The target was a type II toxin-antitoxin system HicB family antitoxin from Lactobacillaceae.

Target sequence: MSESKFTSYPAVFSQVGHPITVVFPDIPELTVSGENYAEAIVNATTSLKRYLEKNRNSNPSSKPSALKNVRDSFPKNLVQLVAVELNN

Starting binder sequence: DFSYFEKLKAFEEFIEELEEEYKDNKELKKLLKDLKEALRFLINQIEKMPEEIREELAENYFEVFQFFFEEKILEAIKNQ

A model of the two together, with the target as the first chain:
């Protein structure tokens, strides 16, 4: 009965500087960073997966915000989806 | 037109070529290695996803890495 599940959340990347900071508007306690955008998105992906796996017993996720709505709220930031596969 | 997933894989190959070309430039070598490793990680991550989701994510990742390449790697090449 095991089934892979794919889920995604929008993430907001810092505009400038070092490190690049990534925040998830729908998961305010999850903040990650990287030396550059490449490292930051990898770290965001692994941290999101780890967070969701640790919290699977706390009610499956609230519905993630729509990417468009987050981009509208952060028009000067890079806002992109971060997706993960969740193991059951 | 190539799919974004094919574009992402082609981009990784291009970065590997640049990594060899600039292997003697310490700054560029690190930037190119970081980008290559991120591309490999993300390609492997999405390769197993359904095609519709894979294309959406590949477009998303391609945009991020293209921005990173233009803002950091191209600038470093121009300034060497």
């Amino acid at each position: 009965m095991s089934e892979s599940k794919f889920t995604s959340y929008p993430a907001v990347f810092s505009q400038v500087g070092h490190p690049i900071t990534v925040v998830f508007p729908d998961i305010p306690e999850l903040t990650v960073s990287g030396e550059n955008y490449a490292e930051a998105i990898v770290n965001a992906t692994t941290s999101l997966k780890r967070y969701l796996e640790k919290n699977r017993n706390s009610n499956p996720s609230s519905k993630p915000s729509a990417l468009k709505n987050v981009r509208d709220s952060f028009p000067k930031n890079l806002v992109q989806l971060v997706a993960v596969e969740l193991n059951n | 037109d190539f799919s974004y997933f094919e574009k992402l894989k082609a981009f990784e190959e291009f970065i590997e070529e640049l990594e060899e070309e600039y292997k003697d430039n310490k700054e560029l070598k690190k930037l190119l290695k970081d980008l290559k490793e991120a591309l490999r990680f993300l390609i492997n991550q999405i390769e197993k996803m359904p095609e519709e989701i894979r294309e959406e994510l590949a477009e998303n990742y391609f945009e991020v890495f293209q921005f990173f390449f233009e803002e950091k790697i191209l600038e470093a090449i121009k300034n060497q």

All structures were predicted, and every outcome was computed from them rather than measured.

## Trial 1: E27K

In the E27K variant, the binder's predicted hold on the target was essentially unchanged. Neither glutamate nor lysine made steady target contact from this helix 2 position, which probably explains why the charge reversal was tolerated. The starting design remained the baseline.

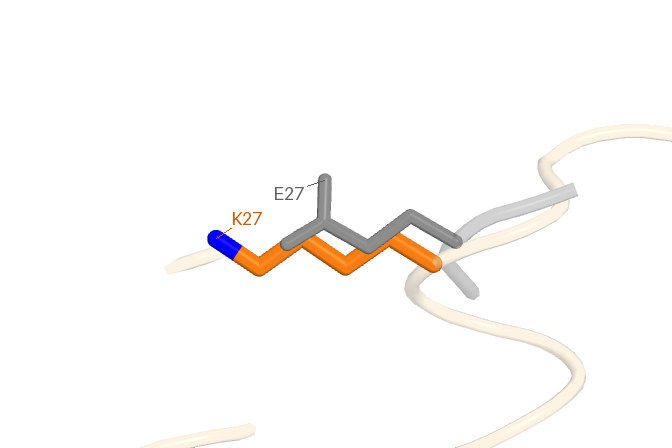
E27K, with no target residue near enough to draw; close-ups show the old side chain in gray, the new one in orange and target residues in blue. Dashes in these pictures mark polar contacts in a single prediction; only those that persist from model to model count as bonds in the text.

## Trial 2: A38I

As for A38I, the binder ended up with weaker predicted binding. Binder A38, in helix 2, had rested against the target's own A38, and the variant could not be placed reliably. Two facing alanines suggest a close approach with little room for a branched side chain. The mutation was dropped.

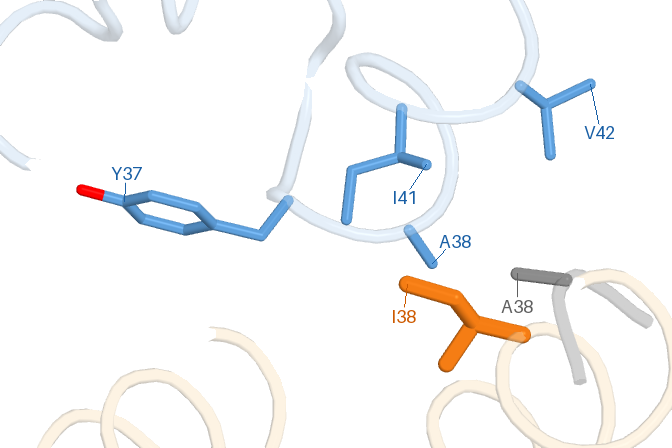
Binder A38I with target Y37, A38, I41 and V42.

## Trial 3: F67M

With F67M, predicted affinity held steady. In helix 3, the phenylalanine had lain against target Y37, whereas methionine met target L78. Binder N60 gained a hydrogen bond to target R71, and binder F68 lost contact with target A38. These exchanges may have offset one another, and the baseline was retained.

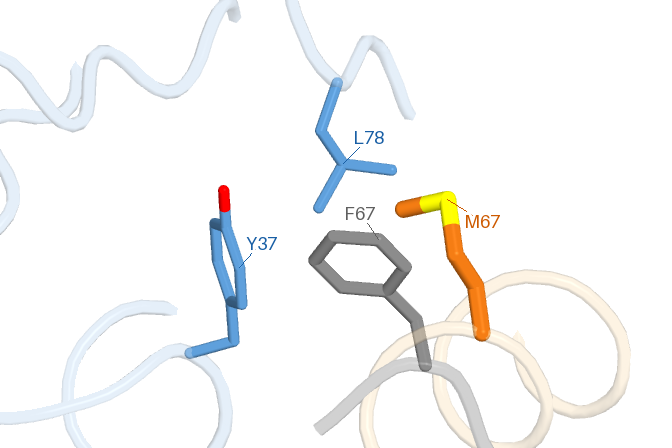
F67M with target Y37 and L78.

## Trial 4: E19Q and A38F

In the variant carrying E19Q and A38F, the modelled hold on the target was weaker, and no dependable binding arrangement emerged. Binder E19, in helix 1, had no steady target contact, while binder A38 had faced target A38. Crowding by the phenyl ring was plausible, as with isoleucine, but the two mutations were not separated. Neither was kept.

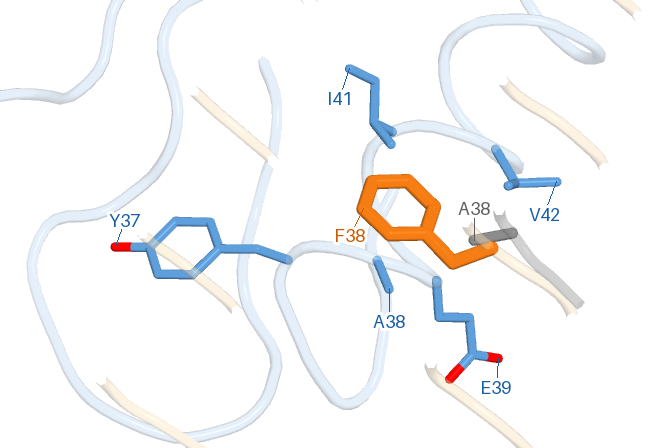
Binder A38F, overlaid on the baseline pose, with target Y37, A38, E39, I41 and V42.

## Trial 5: N60I

N60I left the binder with poorer predicted binding. The helix 3 asparagine had contacted target Q80, and the variant's position on the target was uncertain. Isoleucine cannot form side-chain hydrogen bonds and may have suited this polar neighbor less well. The baseline stood.

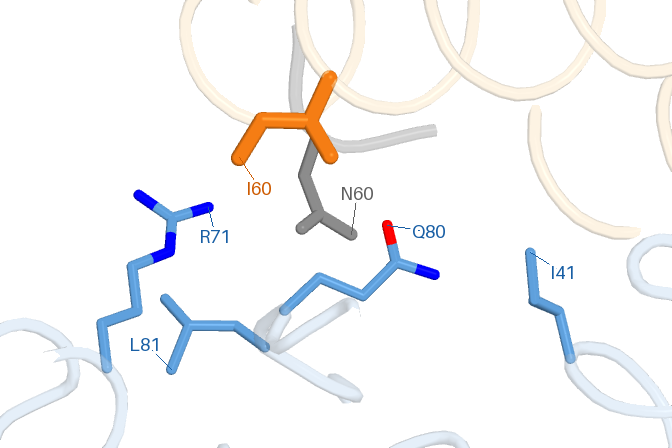
N60I with target I41, R71, Q80 and L81.

## Trial 6: F68V

The binder was modified through F68V, and its computed affinity fell. The helix 3 phenylalanine had covered target N36, Y37 and A38, a patch that valine was probably too short to span. The variant had no reliable placement and was set aside.

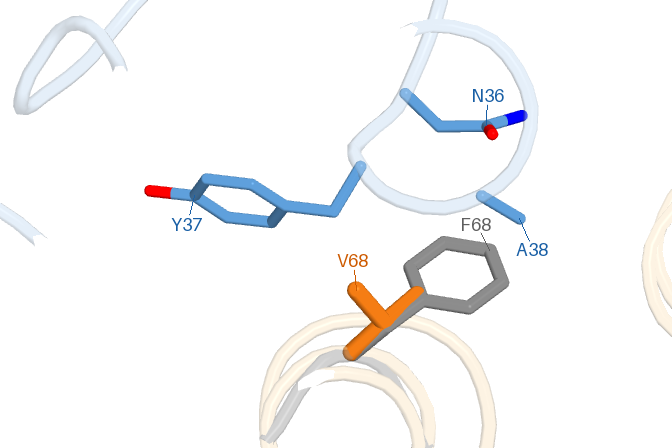
F68V, overlaid on the baseline pose, with target N36, Y37 and A38.

## Trial 7: I53E

In the I53E variant, the predicted hold on the target was stronger. Neither residue at this helix 3 position made steady target contact, so no direct interaction explained the gain. Elsewhere, binder K48 met target F6 as binder P50 left it, and binder Y61 gained a hydrogen bond to the backbone of target A83. The effect may therefore have been indirect. This variant became the baseline.

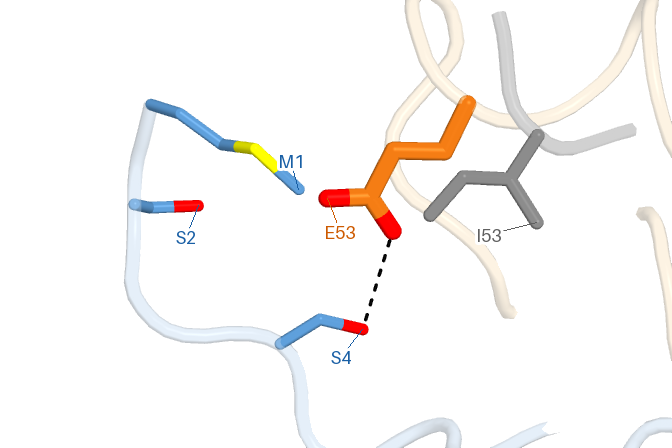
I53E with target M1, S2 and S4.

## Trial 8: E63M

As for E63M, the binder was predicted to bind worse. In the baseline, this helix 3 glutamate formed a salt bridge with target R71 and a hydrogen bond with target Q80. Uncharged methionine made no steady contact. Binder D34 no longer lay close to the like charge of target E35, but any relief apparently failed to offset the lost polar interactions. E63 was retained.

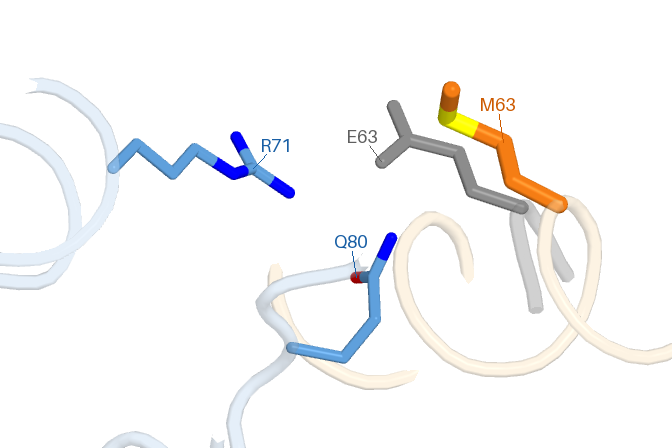
E63M with target R71 and Q80.

## Trial 9: A38L

With A38L, predicted affinity fell sharply. The close contact between binder A38 and target A38 gave way to a complex that could not be modelled with confidence. Leucine thus followed isoleucine and phenylalanine, suggesting a limit on size that extra hydrophobic surface could not overcome. Alanine stayed.

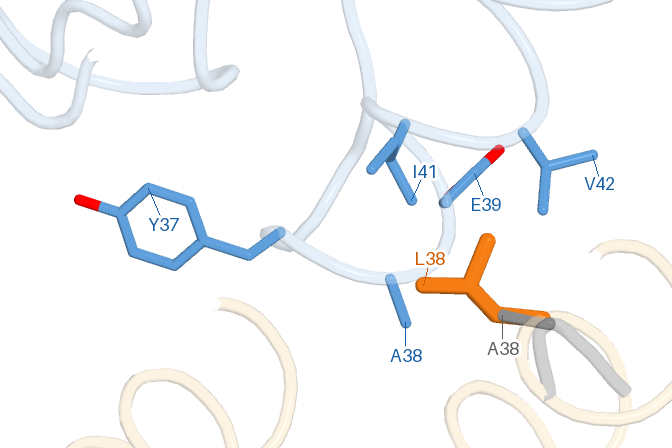
Binder A38L, overlaid on the baseline pose, with target Y37, A38, E39, I41 and V42.

## Trial 10: Y61R

In the Y61R variant, the computed hold on the target was much weaker, and the binding arrangement was unresolved. The helix 3 tyrosine had combined nonpolar contact with target I41 and a hydrogen bond to the backbone of target A83. Arginine can donate hydrogen bonds, but it lacks the ring and probably brought charge into a largely nonpolar site. It was not carried forward.

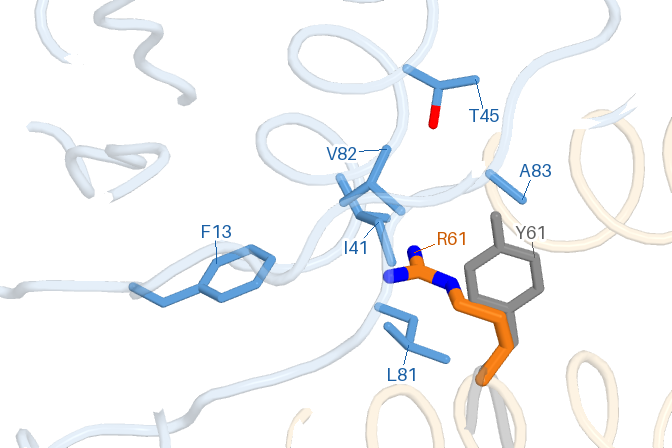
Y61R, overlaid on the baseline pose, with target F13, I41, T45, L81, V82 and A83.

## Trial 11: D34A and Q45G

With D34A and Q45G together, the binder ended up with far worse predicted binding and no trustworthy placement. Both positions lay in helix 2. Binder D34 had hydrogen-bonded to target N36 despite sitting near the negative E35, and binder Q45 had only grazed target F6, T45, A83, V84 and E85. Losing the hydrogen bond or loosening the helix with glycine could each have contributed. Both mutations were discarded.

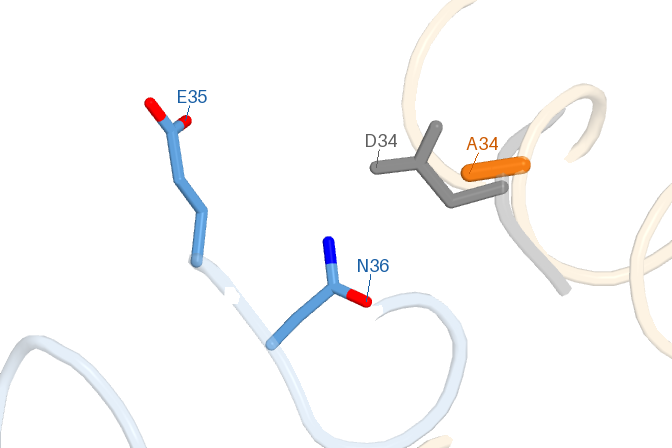
D34A with target E35 and N36.

## Trial 12: L57F

The L57F mutation raised the binder's predicted affinity. Leucine in helix 3 had contacted target A83, whereas phenylalanine also reached target S8 and L81. The broad ring appeared to cover these strand residues more fully. L57F joined I53E in the baseline.

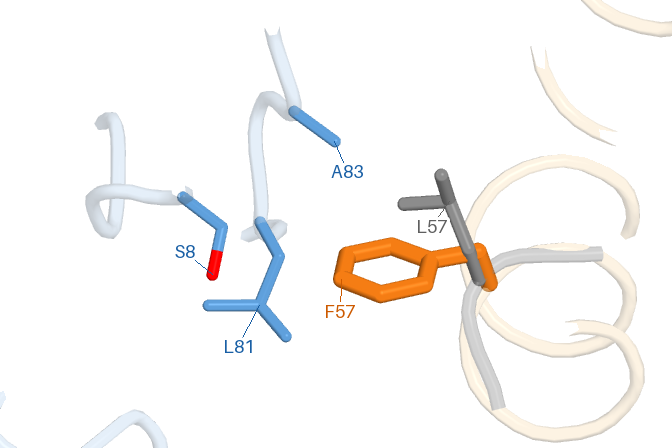
L57F with target S8, L81 and A83.

## Trial 13: A38I

When A38I was tried on this baseline, the predicted hold on the target was much weaker. Binder A38 had still abutted target A38, and isoleucine again left the binder's position uncertain. The intervening mutations had apparently made no extra room there, and alanine was kept.

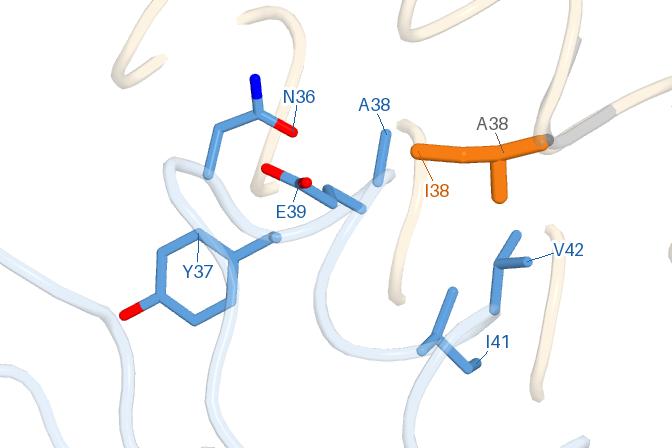
Binder A38I, overlaid on the baseline pose, with target N36, Y37, A38, E39, I41 and V42.

## Trial 14: F41Y and E53D

As for F41Y with E53D, the binder was expected to bind far worse, and no convincing complex was obtained. Binder F41, in helix 2, had nestled against target V42, T45 and T46, while binder E53 had just brushed target S4. A tyrosine hydroxyl may have fitted poorly against the target helix, although the shorter aspartate could also have mattered. The baseline was unchanged.

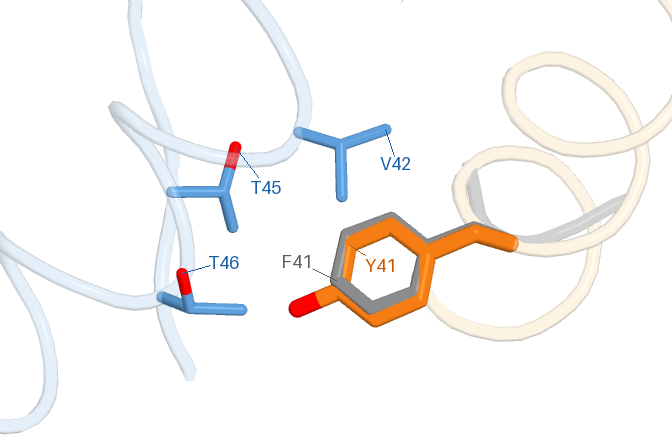
F41Y with target V42, T45 and T46.

## Trial 15: F68D

Modified through F68D, the binder lost predicted affinity. Aspartate kept contact with target Y37 and A38 and hydrogen-bonded to their backbone, but lost the phenylalanine's contact with target N36. Binder V64 gained contact with target Y37, while binder D34 lost its hydrogen bond to target N36. Together with F68V, this suggested that the large ring was worth more than a smaller side chain, even one forming new hydrogen bonds. F68 stayed.

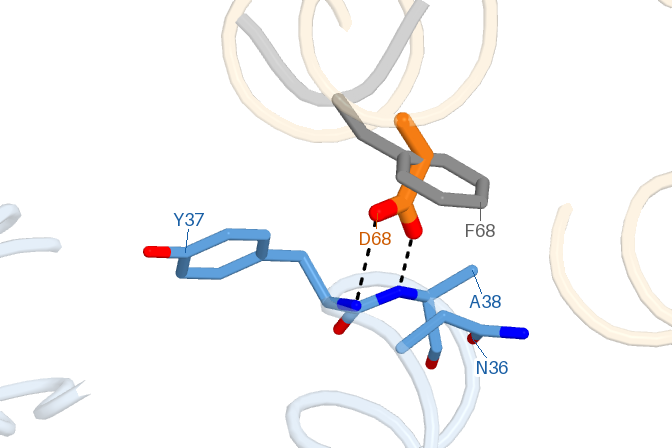
F68D with target N36, Y37 and A38.

## Trial 16: K48R and V64G

In the variant with K48R and V64G, the predicted hold on the target was stronger. Arginine in helix 2 preserved the lysine's salt bridge with target E85 but not its contact with target F6. In helix 3, valine had sat against target I41, L78 and Q80, whereas glycine only skimmed target Y37, R71, L78 and Q80.

The binder also shifted on the target. Binder D34 exchanged its hydrogen bond to target N36 for one to the backbone of target Y37, and settled against both residues. Binder F41 lost contact with target T46, as did binder Y61 with target I41. Removing the valine side chain may have allowed this reseating, but neither mutation was tested alone. Both entered the baseline.

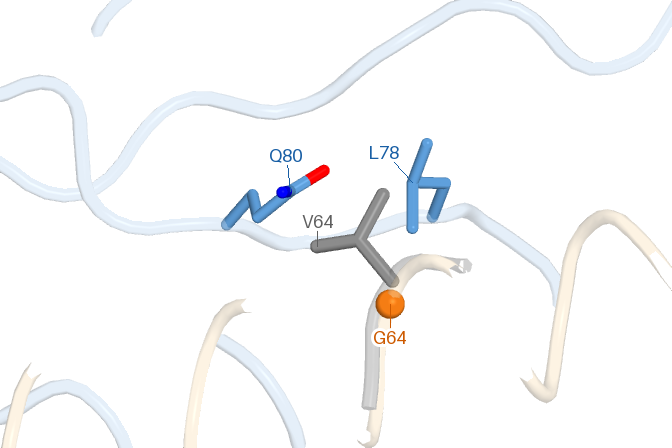
V64G with target L78 and Q80, the previous binder overlaid on the new pose.

## Trial 17: N25S

As for N25S, the binder was predicted to bind about as well as before. Neither asparagine nor serine made steady target contact from this loop, consistent with a neutral exchange of small polar residues. The mutation was not adopted.

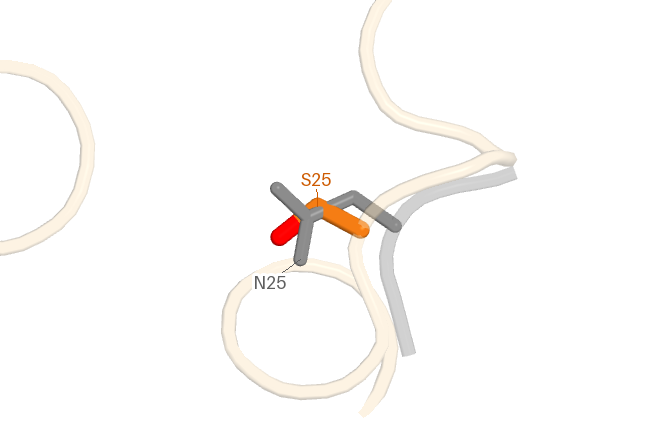
N25S, with no target residue near enough to draw.

## Final design

The best design was the trial 16 variant, carrying K48R, I53E, L57F and V64G. Its predicted binding was far better than that of the starting design, and its interface was modelled with confidence.

Final binder sequence: DFSYFEKLKAFEEFIEELEEEYKDNKELKKLLKDLKEALRFLINQIERMPEEEREEFAENYFEGFQFFFEEKILEAIKNQ

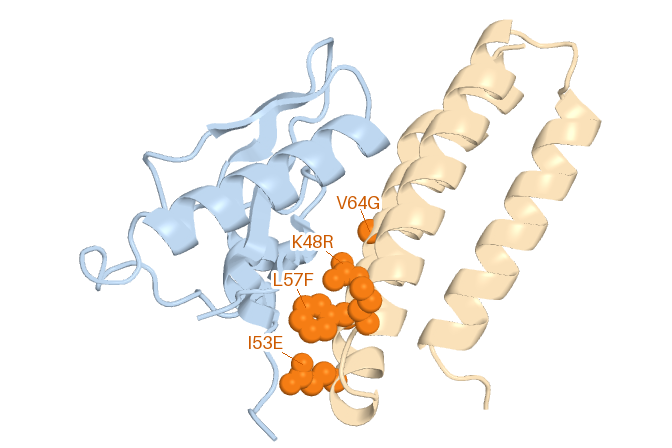
The final complex, with the target in pale blue, the binder in pale orange and side chains that differ from the start as orange spheres.

The predictions favored a largely nonpolar interface built from binder helices 2 and 3. Against the target helix bearing Y37, A38, I41 and V42, they favored a small residue at binder position 38, flanked by F41 and L42, with L35, F65 and F68 meeting target Y37. On the target strands, phenylalanine at binder position 57 covered S8, L81 and A83, and binder Y61 lay against Q80 and L81.

Polar and charged binder residues completed the modelled interface. E63 paired with target R71 and R48 with target E85, while D34 hydrogen-bonded to the backbone of target Y37 and A38, and Q45 to that of target A83. Glutamate was preferred to isoleucine at binder position 53 for unclear reasons, and glycine at 64 was supported only alongside R48.

The predictions disfavored bulk at binder position 38, smaller replacements for F68, arginine at 61, and nonpolar replacements for N60 or E63. The pairs D34A with Q45G and F41Y with E53D were also disfavored, although the individual contributions remained unknown.